Student: The site centres on a phenylalanine in one of the target's loops. The target is an SGNH hydrolase-type esterase domain-containing protein from a Microscillaceae bacterium, and the binder has 68 residues.

Target: MSVLVVGVSDMSYNTGNGYASYPNIEKIRNAQRKAAFRAGCAFWDLYEAMGGANSMPSWVFAKPVALASRDFTHFTAPGAQLVSEMLYNAILTEYDEYNALFN

Starting binder: MKPLKAVSVAEIDLNDVDDVDFDFDDYDGETVVEGVGKHGHKFVFIQRTEYDPKTNKLYNEIVITIYD

Predicted complex (target, then binder):
């Protein structure tokens, strides 16, 4: 079994003046990427794939169906489908460059 | 079949989040989704969150297993 490291998803909260990403999300993503590379693992940046800073509200309020729950943390079933599809597409791209991921 | 497992483990330090009234009971949970992607690949998506009051940290784990 091959293992790929996935960066943190965006998670947002109600600031009282709109929604914002938790302030430490990018720090966590950067740490995860560094740890993956030190371990010799591939890294997929879910946070950026979602749209980066303040992207979670766009997923919560997506049309025609919500891609994330109103807790701004959990993905819905359609959201999980989309995340899994984006991951698969990223793997296909890396396959051309890093065949060892599938050995 | 040799499945690929993609893993995200994140700890969010809530001491870095000012001026927010969170209901952390809403963050504990597990989401499990099974499906088939557009390329015919089977996937299993599991998301588990947990709040630890001892450290004031929110744990968010996502595991995606892809079979082809």
């Amino acid at each position: 079994m091959s293992v790929l490291v996935v960066g943190v998803s965006d998670m947002s909260y109600n600031t009282g003046n709109g929604y914002a990403s938790y302030p430490n999300i990018e720090k966590i993503r950067n740490a995860q990427r560094k740890a993956a590379f030190r371990a010799g693992c591939a890294f997929w940046d879910l946070y950026e794939a979602m749209g980066g800073a303040n992207s979670m509200p766009s997923w919560v309020f997506a049309k025609p169906v919500a891609l994330a729950s109103r807790d701004f943390t959990h993905f819905t079933a359609p959201g999980a489908q989309l995340v899994s599809e984006m991951l698969y597409n990223a793997i296909l791209t890396e396959y051309d460059e890093y065949n060892a991921l599938f050995n | 079949m040799k499945p690929l497992k993609a893993v995200s483990v994140a700890e969010i330090d809530l001491n870095d989040v000012d001026d927010v009234d969170f209901d952390f009971d809403d963050y504990d949970g597990e989401t499990v989704v099974e499906g088939v992607g557009k390329h015919g690949h089977k996937f299993v998506f599991i998301q588990r969150t947990e709040y630890d009051p001892k450290t004031n940290k929110l744990y968010n784990e996502i595991v995606i297993t892809i079979y082809d």

How do they meet?

Tutor: The binder's first strand pairs with a target strand, while its sheet covers that phenylalanine, F75, and a neighbouring helix. All structures and outcomes here are predictions, untested by experiment. Each trial is compared with the template, the best design so far.

Student: How do I to V at position 12, V to F at 17 and N to H at 60 affect complex formation?

Tutor: It is predicted to be about unaffected. Binder V12 keeps target Y22 and I28 but loses M11. In the binder's loop, F17 adds target P23, while H60 on the fourth strand adds target V8. Gains and losses may cancel.

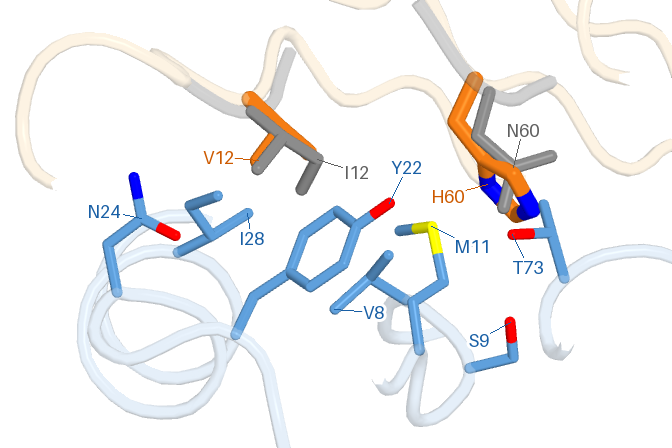
I to V at position 12 and N to H at 60 near target M11 and I28, with old side chains gray, new ones orange and target residues blue. These views use one predicted model apiece and draw its polar contacts as dashes; the discussion ignores those that don't recur across predictions.

Student: Would I to Q at position 12, F to Y at 45 and Q to F at 47 be preferred?

Tutor: No, the template is predicted to bind far better, and the variant cannot be placed reliably. Polar groups enter the greasy contacts of binder I12 and F45, while position 47 loses the amide that bonds to the backbone of target T73 and F75. Any of these could be responsible.

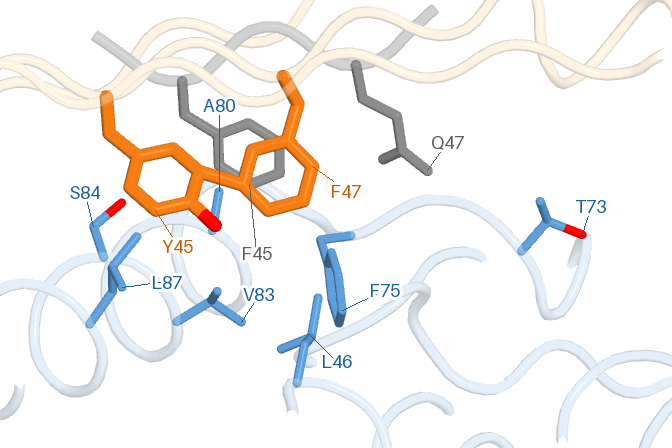
F to Y at position 45 and Q to F at 47, by target T73, F75 and V83.

Student: With E to D at position 11 and L to N at 58, how would the binder fare?

Tutor: Likely worse. Both original side chains only graze the target, yet the binder shifts and its I12 leaves target I28. The leucine may support the binder's own sheet, but direct contacts explain little.

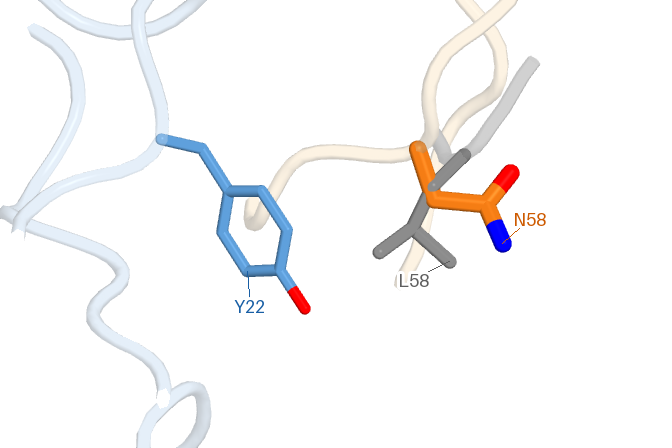
L to N at position 58, near target Y22.

Student: Do L to M at position 4, S to F at 8 and L to F at 14 strengthen the predicted hold?

Tutor: No, it is expected to weaken. Binder F8 cannot make serine's hydrogen bonds to the backbone of target V6 and G7, and binder V7 loses its strand pairing, perhaps through crowding. Binder M4 keeps target I91, and F14 keeps target Y22.

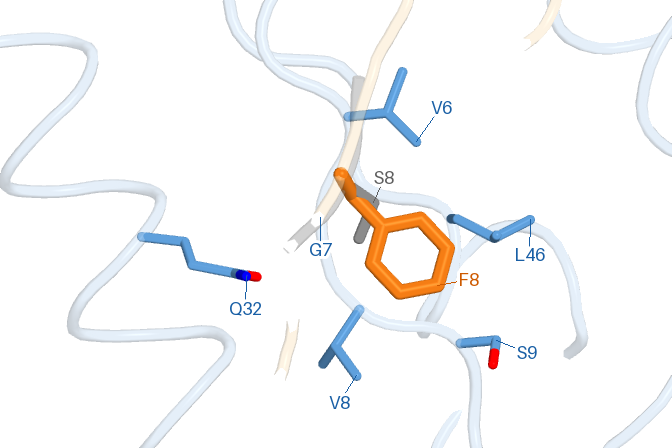
S to F at position 8, beside target V6, G7 and V8.

Student: What do S to N at position 8, G to R at 29 and F to E at 45 do?

Tutor: They greatly weaken predicted binding, leaving no dependable pose. Binder F45 normally rests on target F75, A80 and V83, where burying a carboxylate should be costly. The changes in the paired strand and beside target H74 may contribute too.

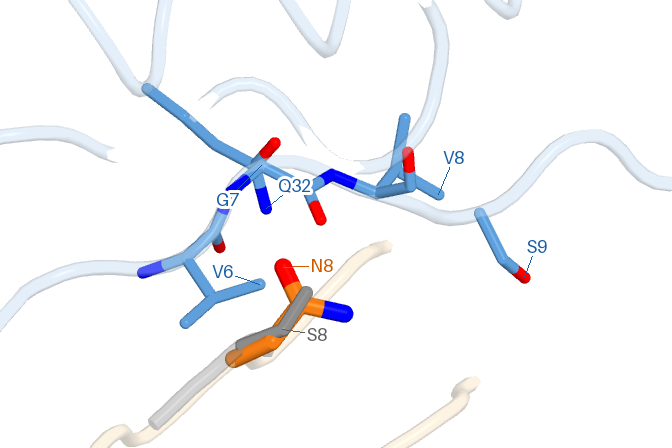
S to N at position 8, laid onto the template's pose near target V6 and Q32.

Student: Predict the outcome of E to N at position 11, I to R at 12 and I to L at 64.

Tutor: Complex formation is predicted to be disfavoured. Binder R12 gains a hydrogen bond to target T73 but abandons I28, possibly a poor trade for nonpolar packing. Binder N11 still only brushes the target, and L64 spreads from target L87 onto V83 and S84.

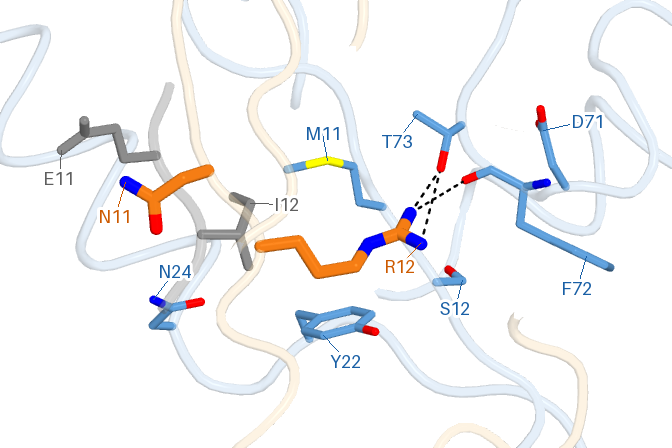
I to R at position 12 and E to N at 11, near target M11, Y22 and T73.

Student: Would L to I at position 4, A to M at 6 and Q to E at 47 beat the template?

Tutor: No, the template is modelled as binding better. Binder E47 loses the bond to target T73's backbone, plausibly because a carboxylate cannot donate one. Binder I4 leaves target S2, and although M6 reaches target V6 and L87, the binder's strand comes unpaired at V7.

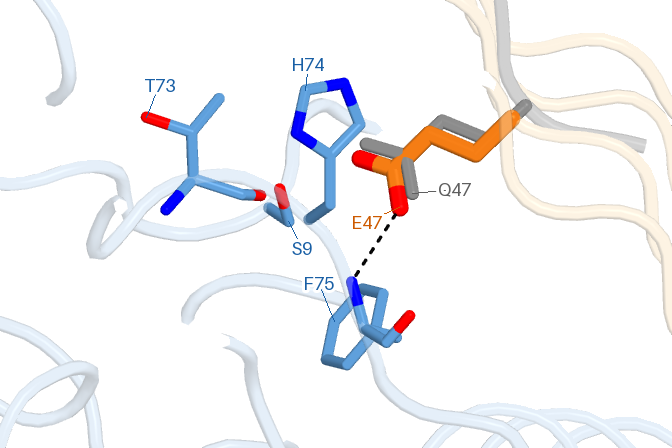
Q to E at position 47, by target T73, H74 and F75.

Student: How would A to L at position 10 and F to Q at 22 fare?

Tutor: Likely on par with the template. Binder L10 extends from target V8 to M11, I25 and I28, while binder Q22 trades target Y22 for a bond to N14's backbone. Binder V7 again loses its pairing, so that loss can apparently be offset.

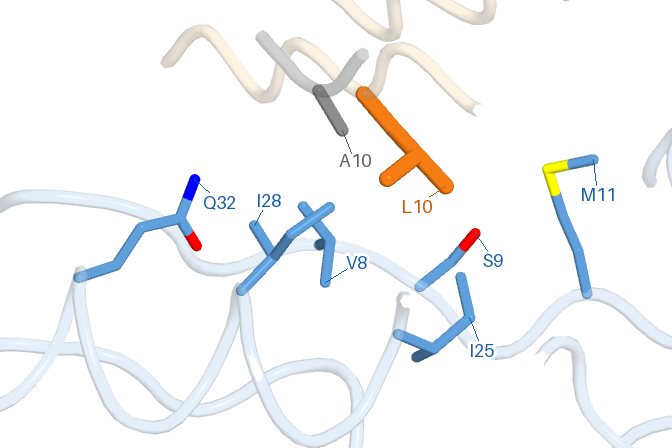
A to L at position 10, among target V8, M11, I25 and I28.

Student: Do S to N at position 8, V to D at 20 and H to F at 39 tighten the modelled grip?

Tutor: No, predicted binding gets weaker. Binder N8 bonds to target V6 and Q32, but D20 gives up valine's packing on target Y13, and F39 keeps target Y88 while losing L92. The lost packing may outweigh the new bond.

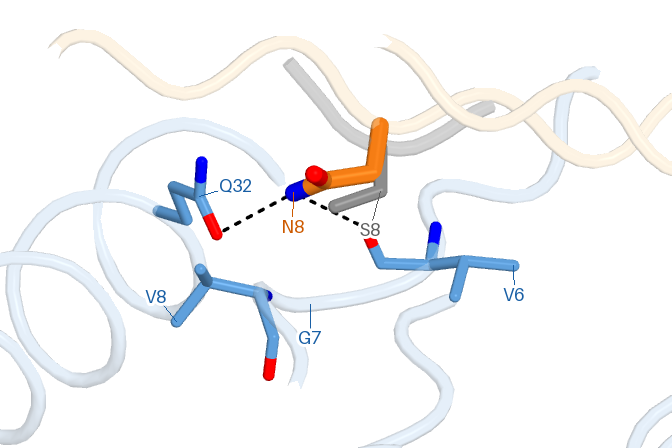
S to N at position 8, beside target V6 and Q32.

Student: What do I to V at position 12, Y to F at 27 and G to Y at 29 do?

Tutor: They strengthen predicted binding, giving a new template. Where glycine offered almost nothing, binder Y29 lies against target H74 and hydrogen-bonds to it and D71. Binder F27 drops its bond to target Y22 and settles on T73 and H74, while V12 keeps isoleucine's partners. The new tyrosine is a plausible cause, though not isolated.

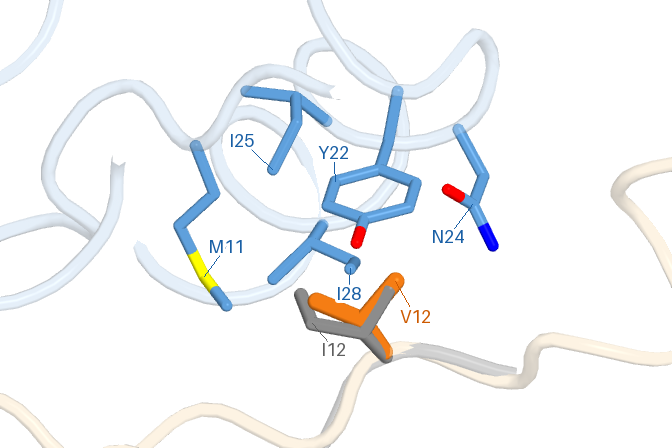
I to V at position 12, near target M11, Y22 and I28.

Student: What is the forecast for K to V at position 5, A to V at 6 and G to N at 37?

Tutor: Complex formation is predicted to be strongly disfavoured. Binder positions 5 and 7 both lose their backbone bonds to the target strand, while N37 merely skims the helix. Adjacent branched side chains may disturb the pairing, even though valine generally suits strands.

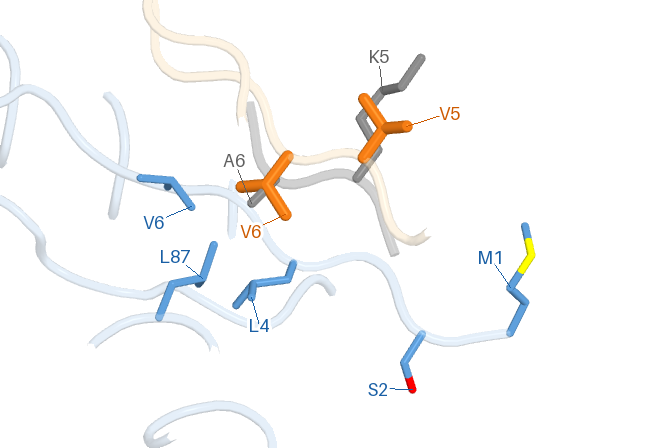
K to V at position 5 and A to V at 6, along target S2, L4 and V6.

Student: Would G to L at position 37 with N to H at 60 be preferred?

Tutor: Yes, it is predicted to bind better and becomes the template. Binder L37 rests on target S84, E85 and Y88, covering helix surface that glycine left open. Binder H60 keeps target M11 but loses asparagine's bond to S9. That histidine also appeared in a neutral trial, which suggests leucine matters more.

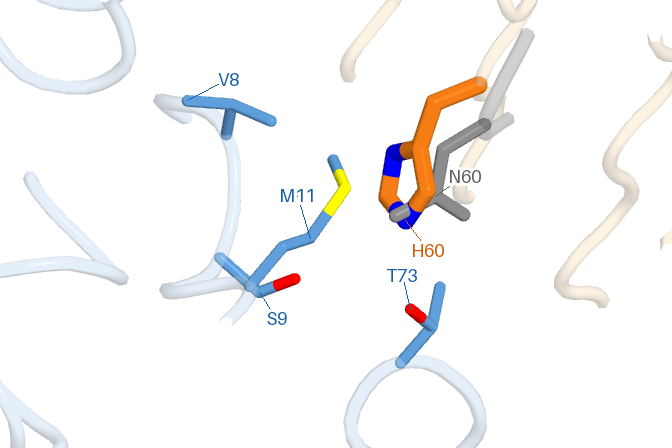
N to H at position 60, near target S9 and M11.

Student: How would the binder do with T to M at position 31 and F to S at 45?

Tutor: Likely far worse, and in a different pose. Binder M31 reaches target F75, but S45 loses the whole patch of F75, A80 and V83. Serine is probably too small and polar to replace the ring.

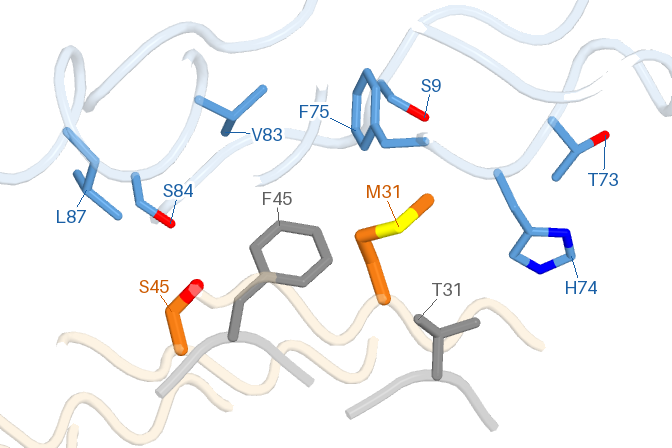
F to S at position 45 and T to M at 31, around target F75 and V83.

Student: Do L to F at position 4, K to Y at 5 and K to R at 38 improve the computed hold?

Tutor: No, it is predicted to weaken. Binder F4 adds target S2, Y5 adds M1 and S2 of the target, and R38 forms a salt bridge with target E85. These extra contacts leave the decline unexplained.

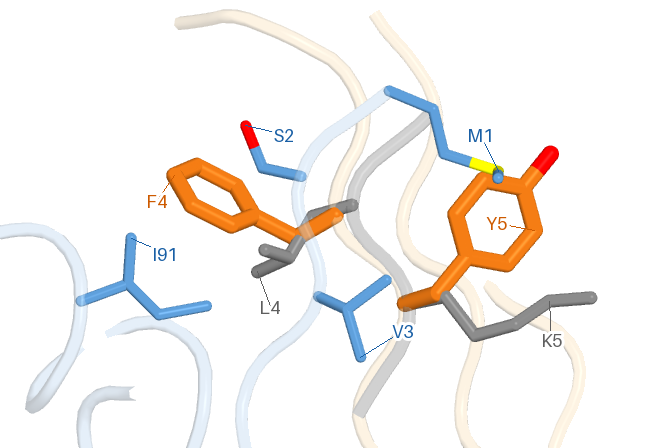
L to F at position 4 and K to Y at 5, near target M1, S2 and I91.

Student: What about V to F at position 17 and V to E at 36?

Tutor: Predicted binding holds steady. Binder F17 meets the same target Y13, Y22 and P23 as valine, and E36 keeps its backbone bond to target Q81. Elsewhere, binder P3 pairs with target S2, but binder Y29 loses hydrogen bonds.

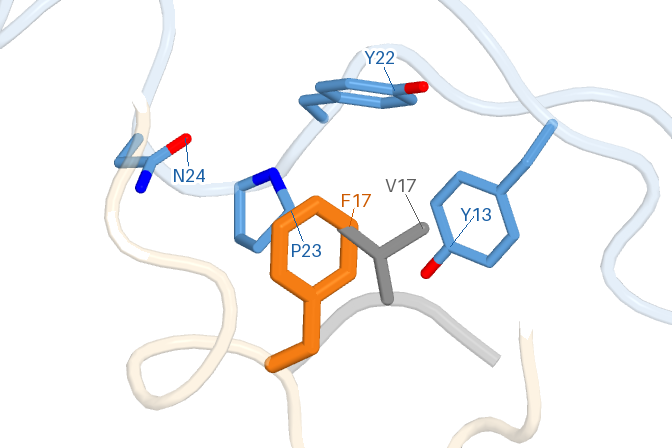
V to F at position 17, against target Y13, Y22 and P23.

Student: Predict the effect of D to S at position 16, F to L at 27 and V to E at 36.

Tutor: Complex formation is predicted to be favoured, so all three carry forward. Binder S16 sits against target P23, which aspartate hardly reached, perhaps because a small neutral group approaches more easily. Binder L27 keeps target D71 and T73, E36 keeps target Q81, and P3 extends the strand pairing. No single change can be credited.

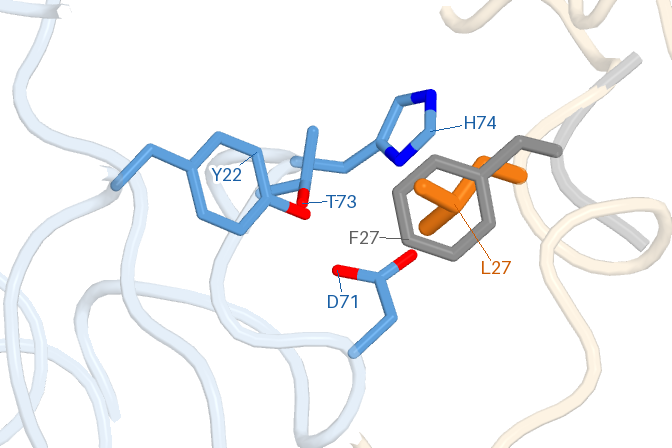
F to L at position 27, beside target D71 and T73.

Student: Would K to M at position 5, T to S at 31 and L to N at 37 be preferable?

Tutor: No, the template is predicted to bind far better. Binder M5 preserves lysine's contacts, but N37 gives up leucine's seat on the helix, and S31 and L27 lose touch with the target loop. Both trials with asparagine at 37 fare badly, suggesting a nonpolar side chain suits it better.

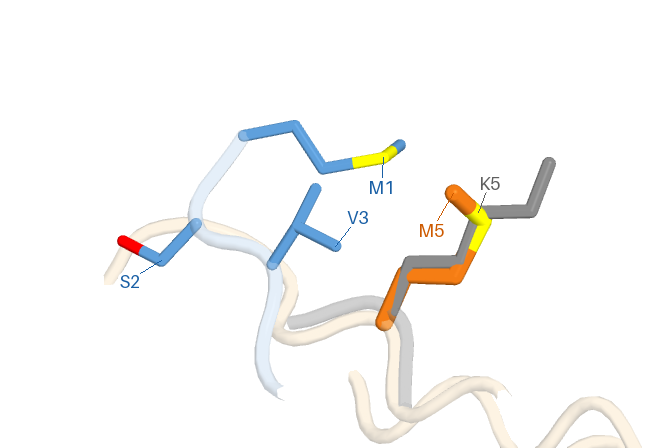
K to M at position 5, by target M1 and S2.

Student: How would V to L at position 7 and H to W at 60 compare?

Tutor: Likely far worse. Binder L7 keeps its backbone bonds, and W60 spreads from target M11 onto V8 and S9. Yet binder P3 and L27 lose contacts, so the bulkier residues may nudge the sheet out of place.

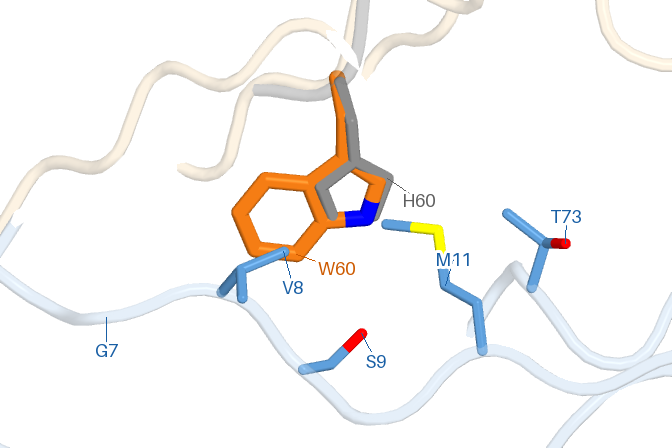
H to W at position 60, near target V8, S9 and M11.

Student: Do F to H at position 43 and Q to W at 47 strengthen predicted binding?

Tutor: No, it is expected to become much weaker. Binder H43 hydrogen-bonds to target Q81 and S84, where phenylalanine packed. Binder W47 covers target T73, H74 and F75 without glutamine's bonds to their backbone, probably a costly exchange, and binder L27 slips off the loop.

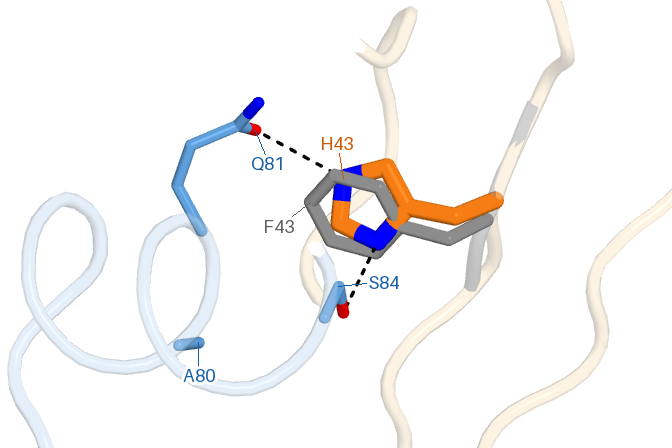
F to H at position 43, by target A80, Q81 and S84.

Student: Which design is best overall?

Tutor: The current template, predicted to bind far better than the start. It carries V12, S16, L27, Y29, E36, L37 and H60.

Final binder: MKPLKAVSVAEVDLNSVDDVDFDFDDLDYETVVEGELKHGHKFVFIQRTEYDPKTNKLYHEIVITIYD

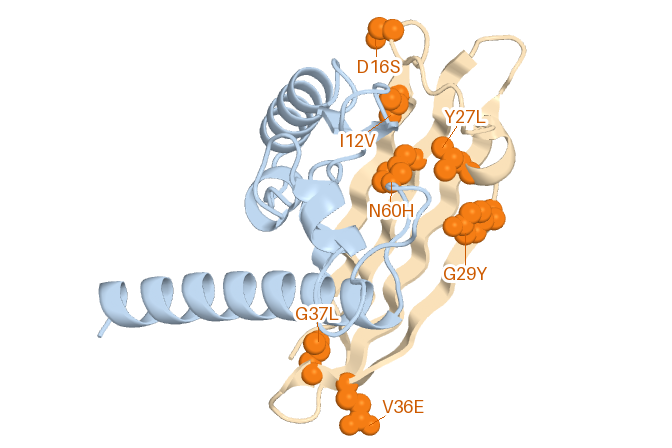
The final complex, with the target pale blue, the binder pale orange and side chains that differ from the start as orange spheres.

Student: What does this target want from a binder?

Tutor: The predictions favour a strand paired with target S2, L4 and V6, with a small hydrogen-bonding serine at binder position 8 and a nonpolar residue at 12 against target I28. They favour phenylalanine at binder position 45 on target F75, A80 and V83, glutamine at 47 bonding to the loop's backbone, tyrosine at 29 by target D71 and H74, and leucine at 37 on the helix.

Because changes come in groups, each preference is an inference. The predictions argue against polar replacements at binder positions 12, 37 and 45, losing the amide at 47, and bulk at 8 or 60. Extra contacts alone do not ensure a better predicted fit.